# Design review: an antibody Fv against a Herbaspirillum DUF4224 protein

The starting design is a 229-residue antibody Fv that sits across helices and a connecting loop of a DUF4224 domain-containing protein from Herbaspirillum.

Starting design: VH: EVQLVESGGGLVQPGGSLRLSCAASGFTLSNYVMHWVRQAPGKGLEWVASILRKIDVTYYADSVKGRFTISADTSKNTAYLQMNSLRAEDTAVYYCARRSDRKDIPALAYWGQGTLVTVSS VL: DIQMTQSPSSLSASVGDRVTITCRASQSIDDDLAWYQQKPGKAPKLLIYSASNLQSGVPSRFSGSRSGTDFTLTISSLQPEDFATYYCQQFFIFIRFTFGQGTKVEIK

Target, possibly one domain of the protein: MFLNDEELFELTGKQRASSQQKALNQMGITFRVRADGKTLVLKETIHQLFSEKPPSTPKREFKMNLEKAK

A model of the two together, with the target as the first chain:
Amino acid sequence: MFLNDEELFELTGKQRASSQQKALNQMGITFRVRADGKTLVLKETIHQLFSEKPPSTPKREFKMNLEKAK
Amino acid sequence: EVQLVESGGGLVQPGGSLRLSCAASGFTLSNYVMHWVRQAPGKGLEWVASILRKIDVTYYADSVKGRFTISADTSKNTAYLQMNSLRAEDTAVYYCARRSDRKDIPALAYWGQGTLVTVSS
Amino acid sequence: DIQMTQSPSSLSASVGDRVTITCRASQSIDDDLAWYQQKPGKAPKLLIYSASNLQSGVPSRFSGSRSGTDFTLTISSLQPEDFATYYCQQFFIFIRFTFGQGTKVEIK
């Protein structure tokens, strides 16, 4: 399911589609543009991006380096 | 009537922890981005963290990233700021804030009265 | 991040004076700037949004304007209750707000 208009505004702080897309790019959030220009963001994208705690350390990178140690 | 009430401030030693609360009334907190903004004594305003609980988005200032965690409890209509590994420079009045009622204006129209956090030996 | 530079850092003025405070953005931010008033011991109060729009309940002696990346808050006739510190704040990059360092207005 996609974010509704209210969720998209609250996420980006922008009403215009072009401004939303610029904001989403700056935030690193994947979006699609519908044929009529409307910004589409999947709720699953948000859950995947933010389901982990905000990165305080590169936990995955550290773990992979240890596992790859010769 | 929109109201925000912060609580949980106090005196804590460096390295300690403290949890702030922002109780909201007059609106559904999870539908808005809630912000924490702090002000050190005699200093200016500094954005700290934000949460949009409805879609579980959180953001942090670099100065607090990894030490502070913002969260919200929708059943209590309350946002929280968990502050760990506190430093002297975290001493400030902490405000929670919300945007204007106008949907096209993200300017911060609603503020609580603040709660003082003092990090001192 | 977008830096917001306020000037002056403080000023003294008499009741009735015209006061101007400037805020410069480190890049273009369109009109995505707000002005706040803060009195000692109180939370900030929104005065101006979108560079020039007066928030409801704010006296008409307050006004805001933009020229490029330079933003101005003007108090046309300073009143005793206008003793406060004023902050600009950009909201062009959402969730990375930055505030100016503040301008303290002292009535003298």
């Amino acid at each position: 399911m996609f974010l509704n208009d209210e969720e998209l505004f609250e996420l980006t702080g922008k009403q215009r589609a072009s401004s939303q897309q610029k904001a989403l790019n700056q935030m690193g959030i994947t979006f699609r543009v519908r044929a009529d220009g409307k910004t589409l963001v999947l709720k699953e994208t948000i859950h995947q991006l933010f389901s982990e705690k905000p990165p305080s350390t590169p936990k995955r990178e550290f773990k992979m380096n240890l596992e790859k140690a010769k | 009537e929109v109201q925000l009430v912060e609580s949980g401030g106090g005196l804590v030693q460096p390295g300690g922890s403290l949890r702030l609360s922002c109780a909201a009334s007059g609106f559904t907190l999870s539908n808005y981005v809630m912000h924490w903004v702090r002000q050190a004594p005699g200093k200016g305003l500094e954005w700290v963290a934000s949460i949009l609980r409805k879609i579980d988005v959180t953001y942090y200032a670099d100065s607090v990233k990894g030490r502070f965690t913002i969260s919200a409890d929708t059943s209590k209509n309350t946002a929280y700021l968990q502050m760990n590994s506190l430093r002297a420079e975290d001493t400030a009045v902490y405000y929670c804030a919300r945007r204007s009622d106008r949907k096209d204006i993200p300017a911060l129209a609603y503020w609580g009265q603040g709660t003082l956090v003092t990090v001192s030996s | 991040d977008i830096q917001m530079t306020q000037s002056p850092s403080s000023l003294s003025a008499s009741v009735g004076d015209r006061v101007t405070i400037t805020c410069r953005a480190s890049q273009s931010i369109d009109d995505d700037l707000a002005w706040y008033q803060q009195k000692p011991g109180k939370a900030p109060k929104l005065l101006i949004y979108s560079a020039s729009n007066l928030q409801s309940g704010v006296p008409s002696r307050f006004s805001g304007s933009r020229s490029g990346t330079d933003f101005t808050l003007t108090i046309s006739s300073l009143q005793p209750e206008d003793f406060a510190t004023y902050y600009c704040q950009q909201f062009f990059i959402f969730i990375r707000f930055t505030f100016g360092q503040g301008t303290k207005v002292e009535i003298k």

All structures and binding effects here come from computation, not measurement. Binder residues are marked HC (heavy chain) or LC (light chain), and unmarked residues are the target's. Numbering is sequential along each chain.

HC I55, HC V57 and HC Y59 cover a hydrophobic patch formed by L3, L11, M27, I46 and F50. Salt bridges join HC R99 to E10 and LC D32 to K14, while CDR-L3 lies against T12, G13, K22 and M27.

## 1. HC K54E, HC R99Q, LC I93T, LC F94E

HC K54 rests on E7, HC R99 on F9 and E10, and LC F94 on T12 and G13, while LC I93 grazes Q26. The predicted call is reduced binding. No reliable pose emerges. Losing positive charge beside E7 and E10 may contribute.

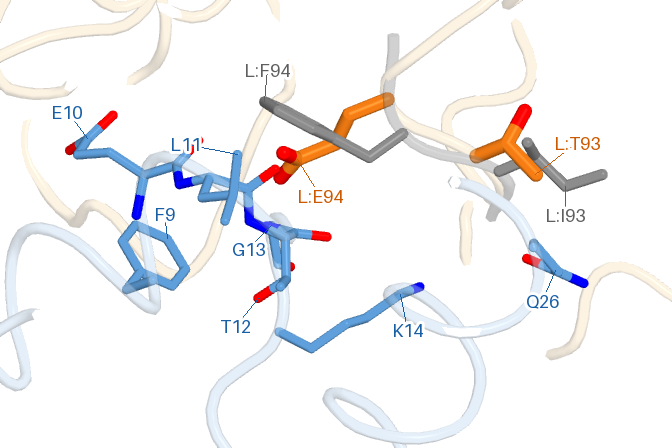
LC F94E and LC I93T laid onto the starting pose near T12, G13 and Q26, with old side chains gray, new ones orange and target residues blue. Each close-up shows one of several predicted models, with close polar atoms joined by dashes; the discussion ignores those that don't recur across predictions.

## 2. HC Y32S, HC L52R, LC F91V

HC L52 lies against E10, which HC Y32 brushes, and LC F91 just reaches K14. The model suggests these substitutions disfavor complex formation. The mutant cannot be placed confidently, so contacts offer no explanation.

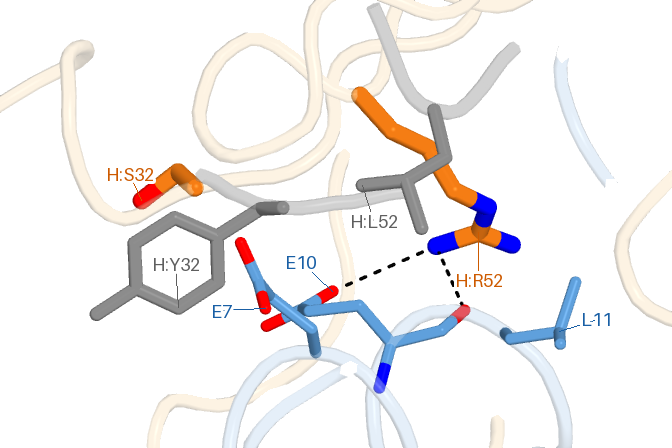
HC L52R and HC Y32S near target E7, E10 and L11.

## 3. HC L52R, HC T58L, LC F94Y

HC L52 meets E10, HC T58 skims F50, and LC F94 covers T12 and G13. With these changes, predicted affinity decreases. The pose is again uncertain. HC L52R, shared with mutant 2, is a suspect but is not isolated.

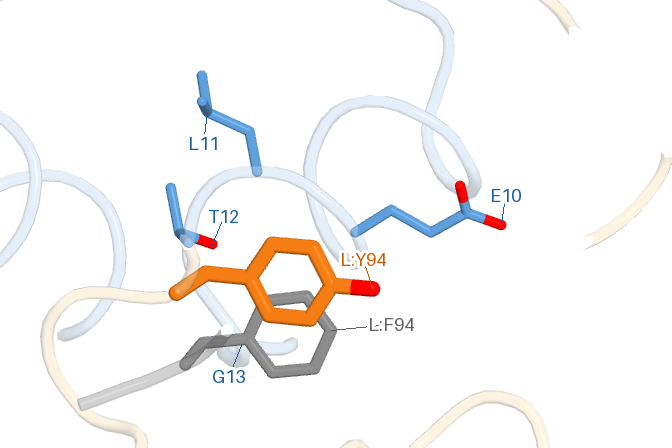
LC F94Y beside target E10 through G13.

## 4. HC Y59L, HC P106A, LC D32E

HC Y59 spans M27 and F50, HC P106 grazes G13, and LC D32 pairs with K14. Binding is predicted to stay about the same, so the starting design is kept. HC L59 loses M27 but holds F50, and LC E32 retains the salt bridge, suggesting that either acid can serve there.

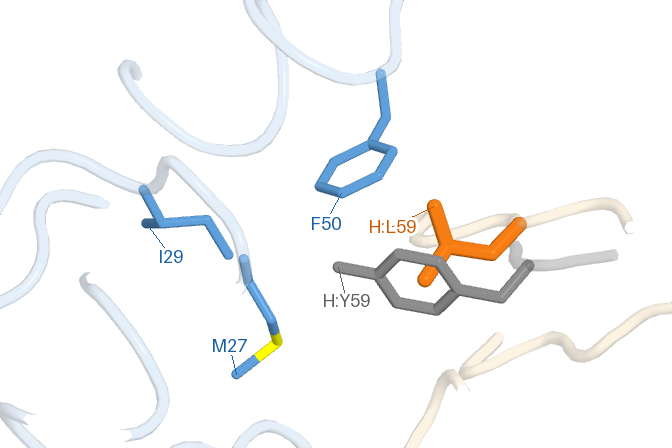
HC Y59L near target M27, I29 and F50.

## 5. HC N31I, HC L52M, HC K54G

HC L52 and, marginally, HC N31 touch E10, while HC K54 leans on E7. This set is expected to disfavor complex formation. There is no dependable pose, although removing the lysine beside acidic E7 is a plausible cost.

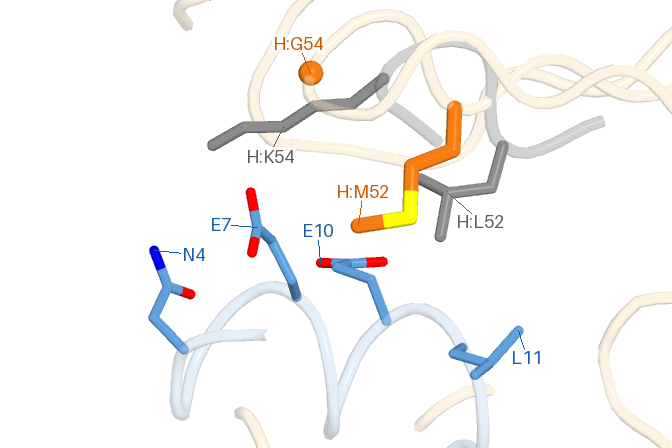
HC L52M and HC K54G near target E7, E10 and L11.

## 6. HC T58I, LC I93T, LC F94G

HC T58 and LC I93 only brush F50 and Q26, respectively, and LC F94 lies over T12 and G13. Here predicted affinity rises sharply, making this the best design so far.

LC G94 forms a backbone-to-backbone hydrogen bond with T12, and LC T93 settles against A23, Q26 and M27. HC I58 remains peripheral. Elsewhere, LC I2 and LC Q27 engage Q26, and HC K103 reaches Q15. Removing the ring probably lets CDR-L3 approach more closely. LC I93T also appeared in mutant 1, so any benefit depends on its companions.

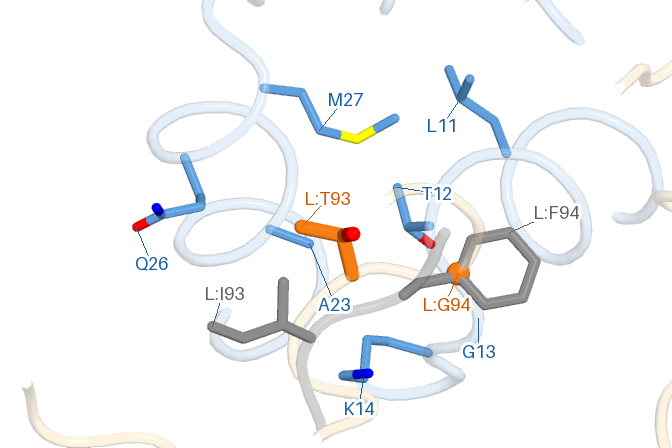
LC F94G and LC I93T near target T12, A23, Q26 and M27.

## 7. HC R102N, HC K103R, LC I95M

HC R102 has no stable contact, HC K103 pairs with E6 and touches F9 and Q15, and LC I95 skims L11 and M27. The prediction is enhanced binding, and all three substitutions carry forward.

LC M95 now rests on L11 and M27, perhaps because its longer, flexible side chain reaches further. HC R103 keeps F9 and trades the E6 salt bridge for a backbone hydrogen bond to Q15, which HC D104 also bonds. HC N102 stays clear of the target.

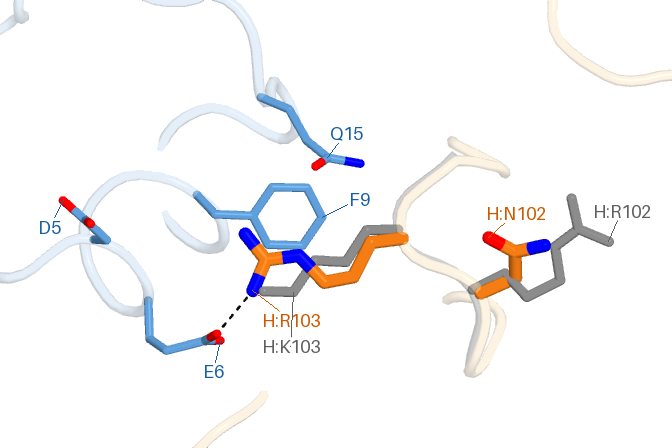
HC K103R and HC R102N with target E6, F9 and Q15.

## 8. HC K54W, HC I55R, LC T93V

HC K54 touches E7; HC I55 covers L3, E7 and L11; and LC T93 meets A23, Q26 and M27. The combination is modelled to strongly disfavor complex formation. No convincing pose results. Arginine may be poorly suited to the hydrophobic surface of L3 and L11.

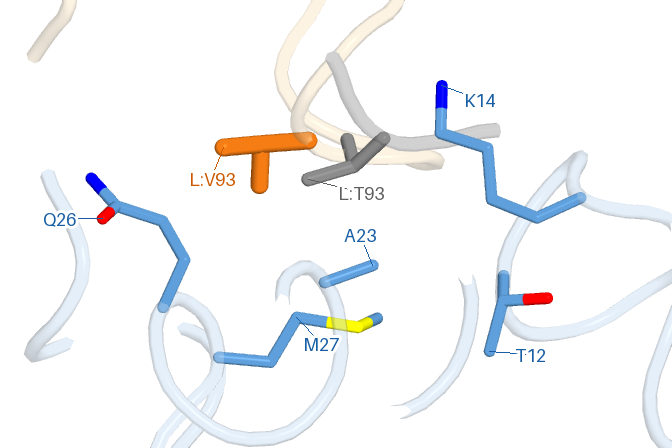
LC T93V near target A23, Q26 and M27.

## 9. HC R103G, LC F91M, LC T93I

HC R103 holds F9 and Q15, LC F91 bonds to K14 through its backbone, and LC T93 contacts A23, Q26 and M27. With these substitutions, computed affinity drops steeply. The K14 bond survives, but HC G103 scarcely reaches its partners, LC I93 keeps only Q26, and LC M95 loses M27. Looser packing in both loops is the likely cause.

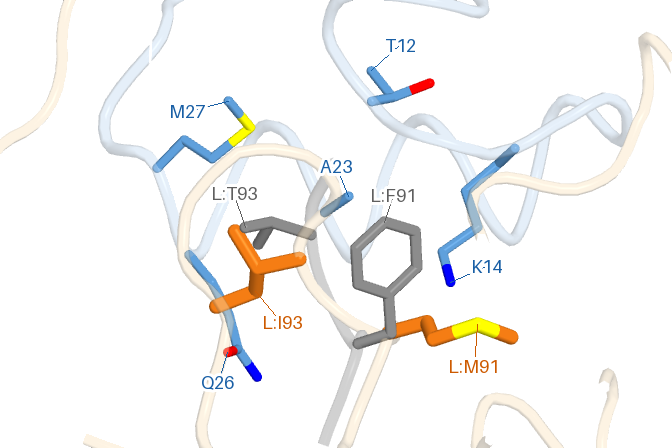
LC T93I and LC F91M near target K14, A23, Q26 and M27.

## 10. HC I58T, HC R103K, LC G94F, LC M95I

These restore four starting residues. Beforehand, HC I58 grazes F50, HC R103 holds F9 and Q15, LC G94 bonds to T12, and LC M95 covers L11 and M27. The predicted call is much weaker binding.

HC T58 gains a hydrogen bond to the F50 backbone, but backbone bonds to T12, K14 and Q15 disappear, and LC I95 lacks the L11 contact. LC T93 is still present, so it apparently cannot sustain the earlier gains alone.

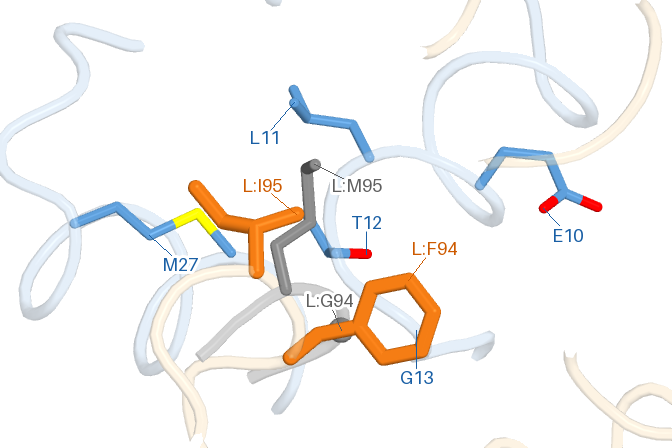
LC G94F and LC M95I near target L11, T12, G13 and M27.

## 11. HC D56L, LC D30E, LC D32Q

HC D56 brushes F50, while LC D30 and LC D32 form salt bridges with K22 and K14, respectively. These changes are expected to weigh heavily against complex formation. LC E30 keeps its bridge, but LC Q32 offers K14 only a hydrogen bond, and LC contacts with Q26 fall away. The lost charge pair may be central.

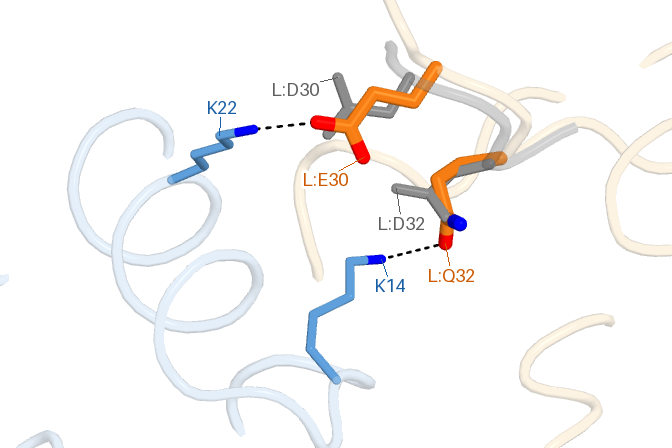
LC D32Q and LC D30E with target K14 and K22.

## 12. HC L52F, HC I55M, HC V57H

All three original residues touch L11, and together they also cover L3, E7, E10, I46 and F50. On replacing them, predicted affinity falls greatly. The model finds no trustworthy pose. Bulkier or more polar side chains may fit poorly around L11.

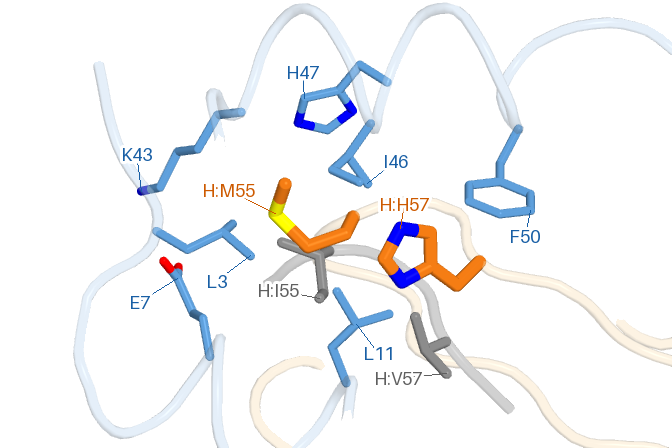
HC I55M and HC V57H near target L3, L11, I46 and F50.

## 13. HC Y32F, HC V57A, HC Y59L, LC D32L

HC Y32 skims E10, HC V57 covers L11, I46 and F50, HC Y59 spans M27 and F50, and LC D32 pairs with K14. The prediction is greatly reduced binding.

HC A57 and HC L59 retain only F50, and LC L32 touches K14 without balancing its charge. Since mutant 4 tolerated HC Y59L, the truncated valine and the missing salt bridge are likelier causes.

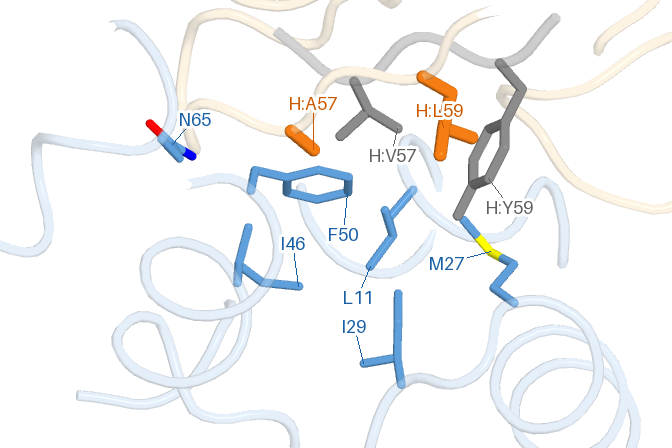
HC V57A and HC Y59L near target L11, M27, I46 and F50.

## 14. HC I55L, HC V57L, HC R103S, LC F91Q

HC I55 and HC V57 flank L11, HC R103 holds F9 and Q15, and the LC F91 backbone bonds to K14. In the model, this set strongly disfavors complex formation. Its placement is unresolved. Altered branching in CDR-H2 could matter, as could losing the arginine's reach.

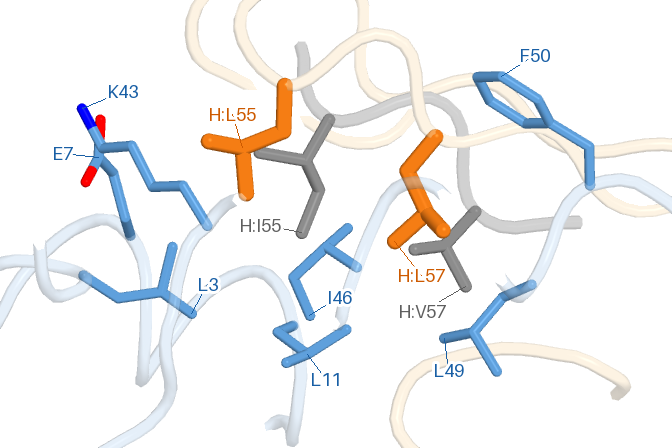
HC I55L and HC V57L near target L3, L11, I46 and F50.

## 15. HC V33T, LC Q55L, LC F91Y, LC F97L

HC V33 rests on E10 and LC F91 bonds to K14, while LC Q55 and LC F97 make no lasting contact. With these four, predicted affinity increases, giving a new best design so far.

HC T33 hydrogen-bonds to both the side chain and backbone of E10, and LC Y91 preserves the K14 bond. HC Y32 gains packing against E10 and HC R103 against Q15, though HC R99 loses F9 and LC I2 loses Q26. Adding a hydroxyl within valine's shape plausibly helps, but the other substitutions may contribute.

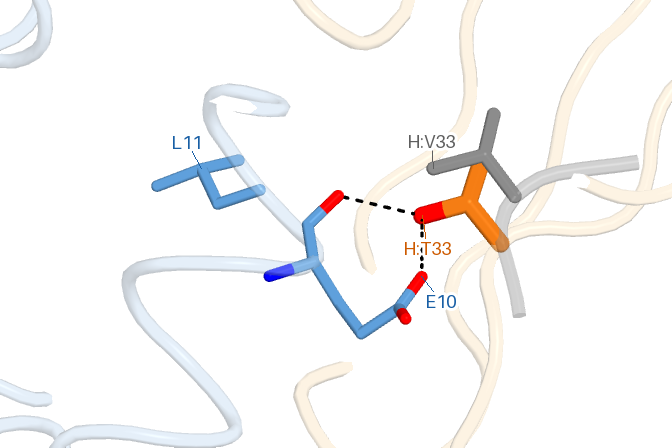
HC V33T beside target E10 and L11.

## 16. HC K54R, HC Y59G, LC T93I

HC K54 pairs with E7, HC Y59 lies on F50, and LC T93 meets A23, Q26 and M27. The predicted call is far weaker binding. HC R54 keeps the salt bridge, but HC G59 leaves F50, and LC I93 exchanges A23 for M64. The two packing changes seem the likeliest explanation.

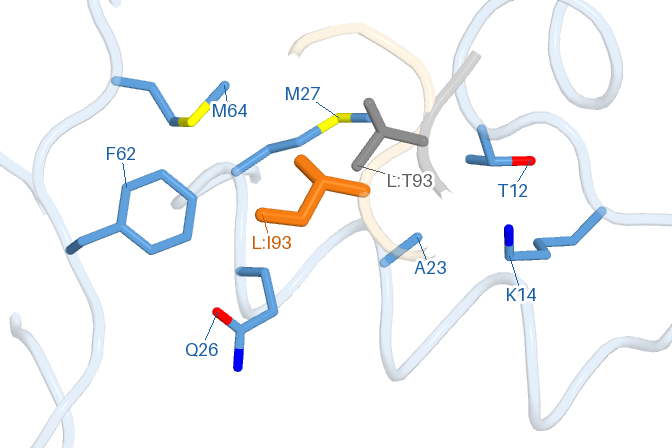
LC T93I near target A23, Q26, M27 and M64.

## 17. HC R103K, HC P106N, LC T93I

HC R103 now engages E6, F9 and Q15, HC P106 grazes G13, and LC T93 sits against A23, Q26 and M27. This mutant is computed to disfavor complex formation. HC N106 adds a hydrogen bond to the G13 backbone, but HC K103 lacks the Q15 bond, LC I93 again misses A23, and hydrogen bonding around E10 thins. These losses probably outweigh the gain.

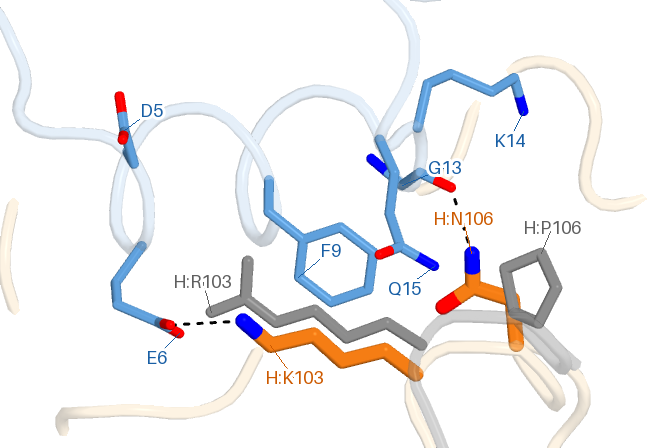
HC R103K and HC P106N near target E6, F9, G13 and Q15.

## 18. HC L52Y, HC Y59M, LC T93N, LC G94Y

HC L52 covers E10 and L11, HC Y59 touches F50, LC T93 meets A23, Q26 and M27, and LC G94 bonds to T12. After these substitutions, expected affinity decreases sharply. Despite new salt bridges to D5 and E6, HC Y52 loses L11, LC N93 keeps only Q26, and LC Y94 forfeits the backbone bond. As in mutant 10, a ring at LC 94 may hold the loop away.

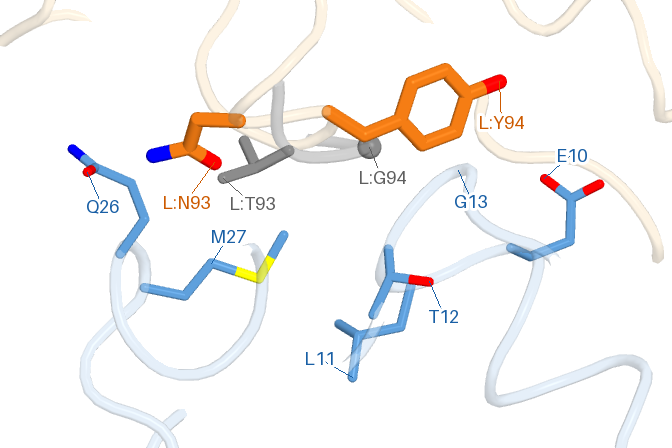
LC G94Y and LC T93N near target T12, G13 and Q26, with the previous binder laid onto the new pose.

## The final design and what the target wants

Mutant 15 is the best overall, with a confidently modelled interface and far better predicted binding than the start. It carries HC V33T, HC T58I, HC R102N, HC K103R, LC Q55L, LC F91Y, LC I93T, LC F94G, LC I95M and LC F97L.

Final design: VH: EVQLVESGGGLVQPGGSLRLSCAASGFTLSNYTMHWVRQAPGKGLEWVASILRKIDVIYYADSVKGRFTISADTSKNTAYLQMNSLRAEDTAVYYCARRSDNRDIPALAYWGQGTLVTVSS VL: DIQMTQSPSSLSASVGDRVTITCRASQSIDDDLAWYQQKPGKAPKLLIYSASNLLSGVPSRFSGSRSGTDFTLTISSLQPEDFATYYCQQYFTGMRLTFGQGTKVEIK

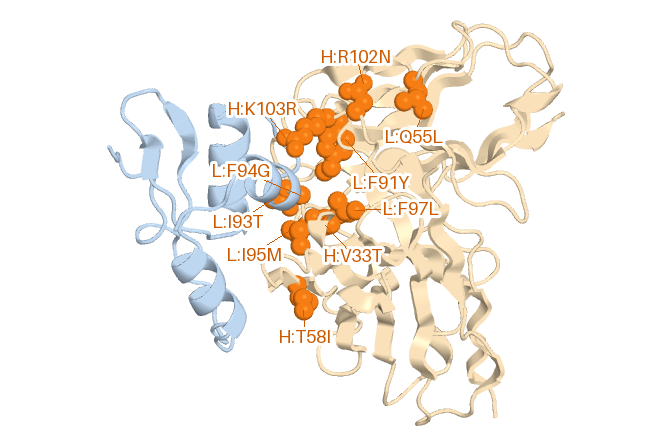
The final complex, with the target pale blue, the binder pale orange and side chains that differ from the start as orange spheres.

Because substitutions always came in groups, individual preferences are inferred. The predictions favor a close-fitting CDR-L3: glycine at LC 94 for the T12 backbone bond, threonine at LC 93 against A23, Q26 and M27, and methionine at LC 95 reaching L11. They also favor aliphatic HC L52, HC I55 and HC V57 over the hydrophobic patch, with a sizeable side chain at HC 59 against F50.

Around that core, the favored designs match the target's polar groups. HC T33 and HC R99 hold E10, a basic residue at HC 54 faces E7, HC R103 spans E6, F9 and Q15, and acids at LC 30 and LC 32 meet K22 and K14.

The predictions argue against rings at LC 94, isoleucine at LC 93, a neutral residue at LC 32, shortening HC R103, and adding bulk or charge at HC 52, HC 55 or HC 57.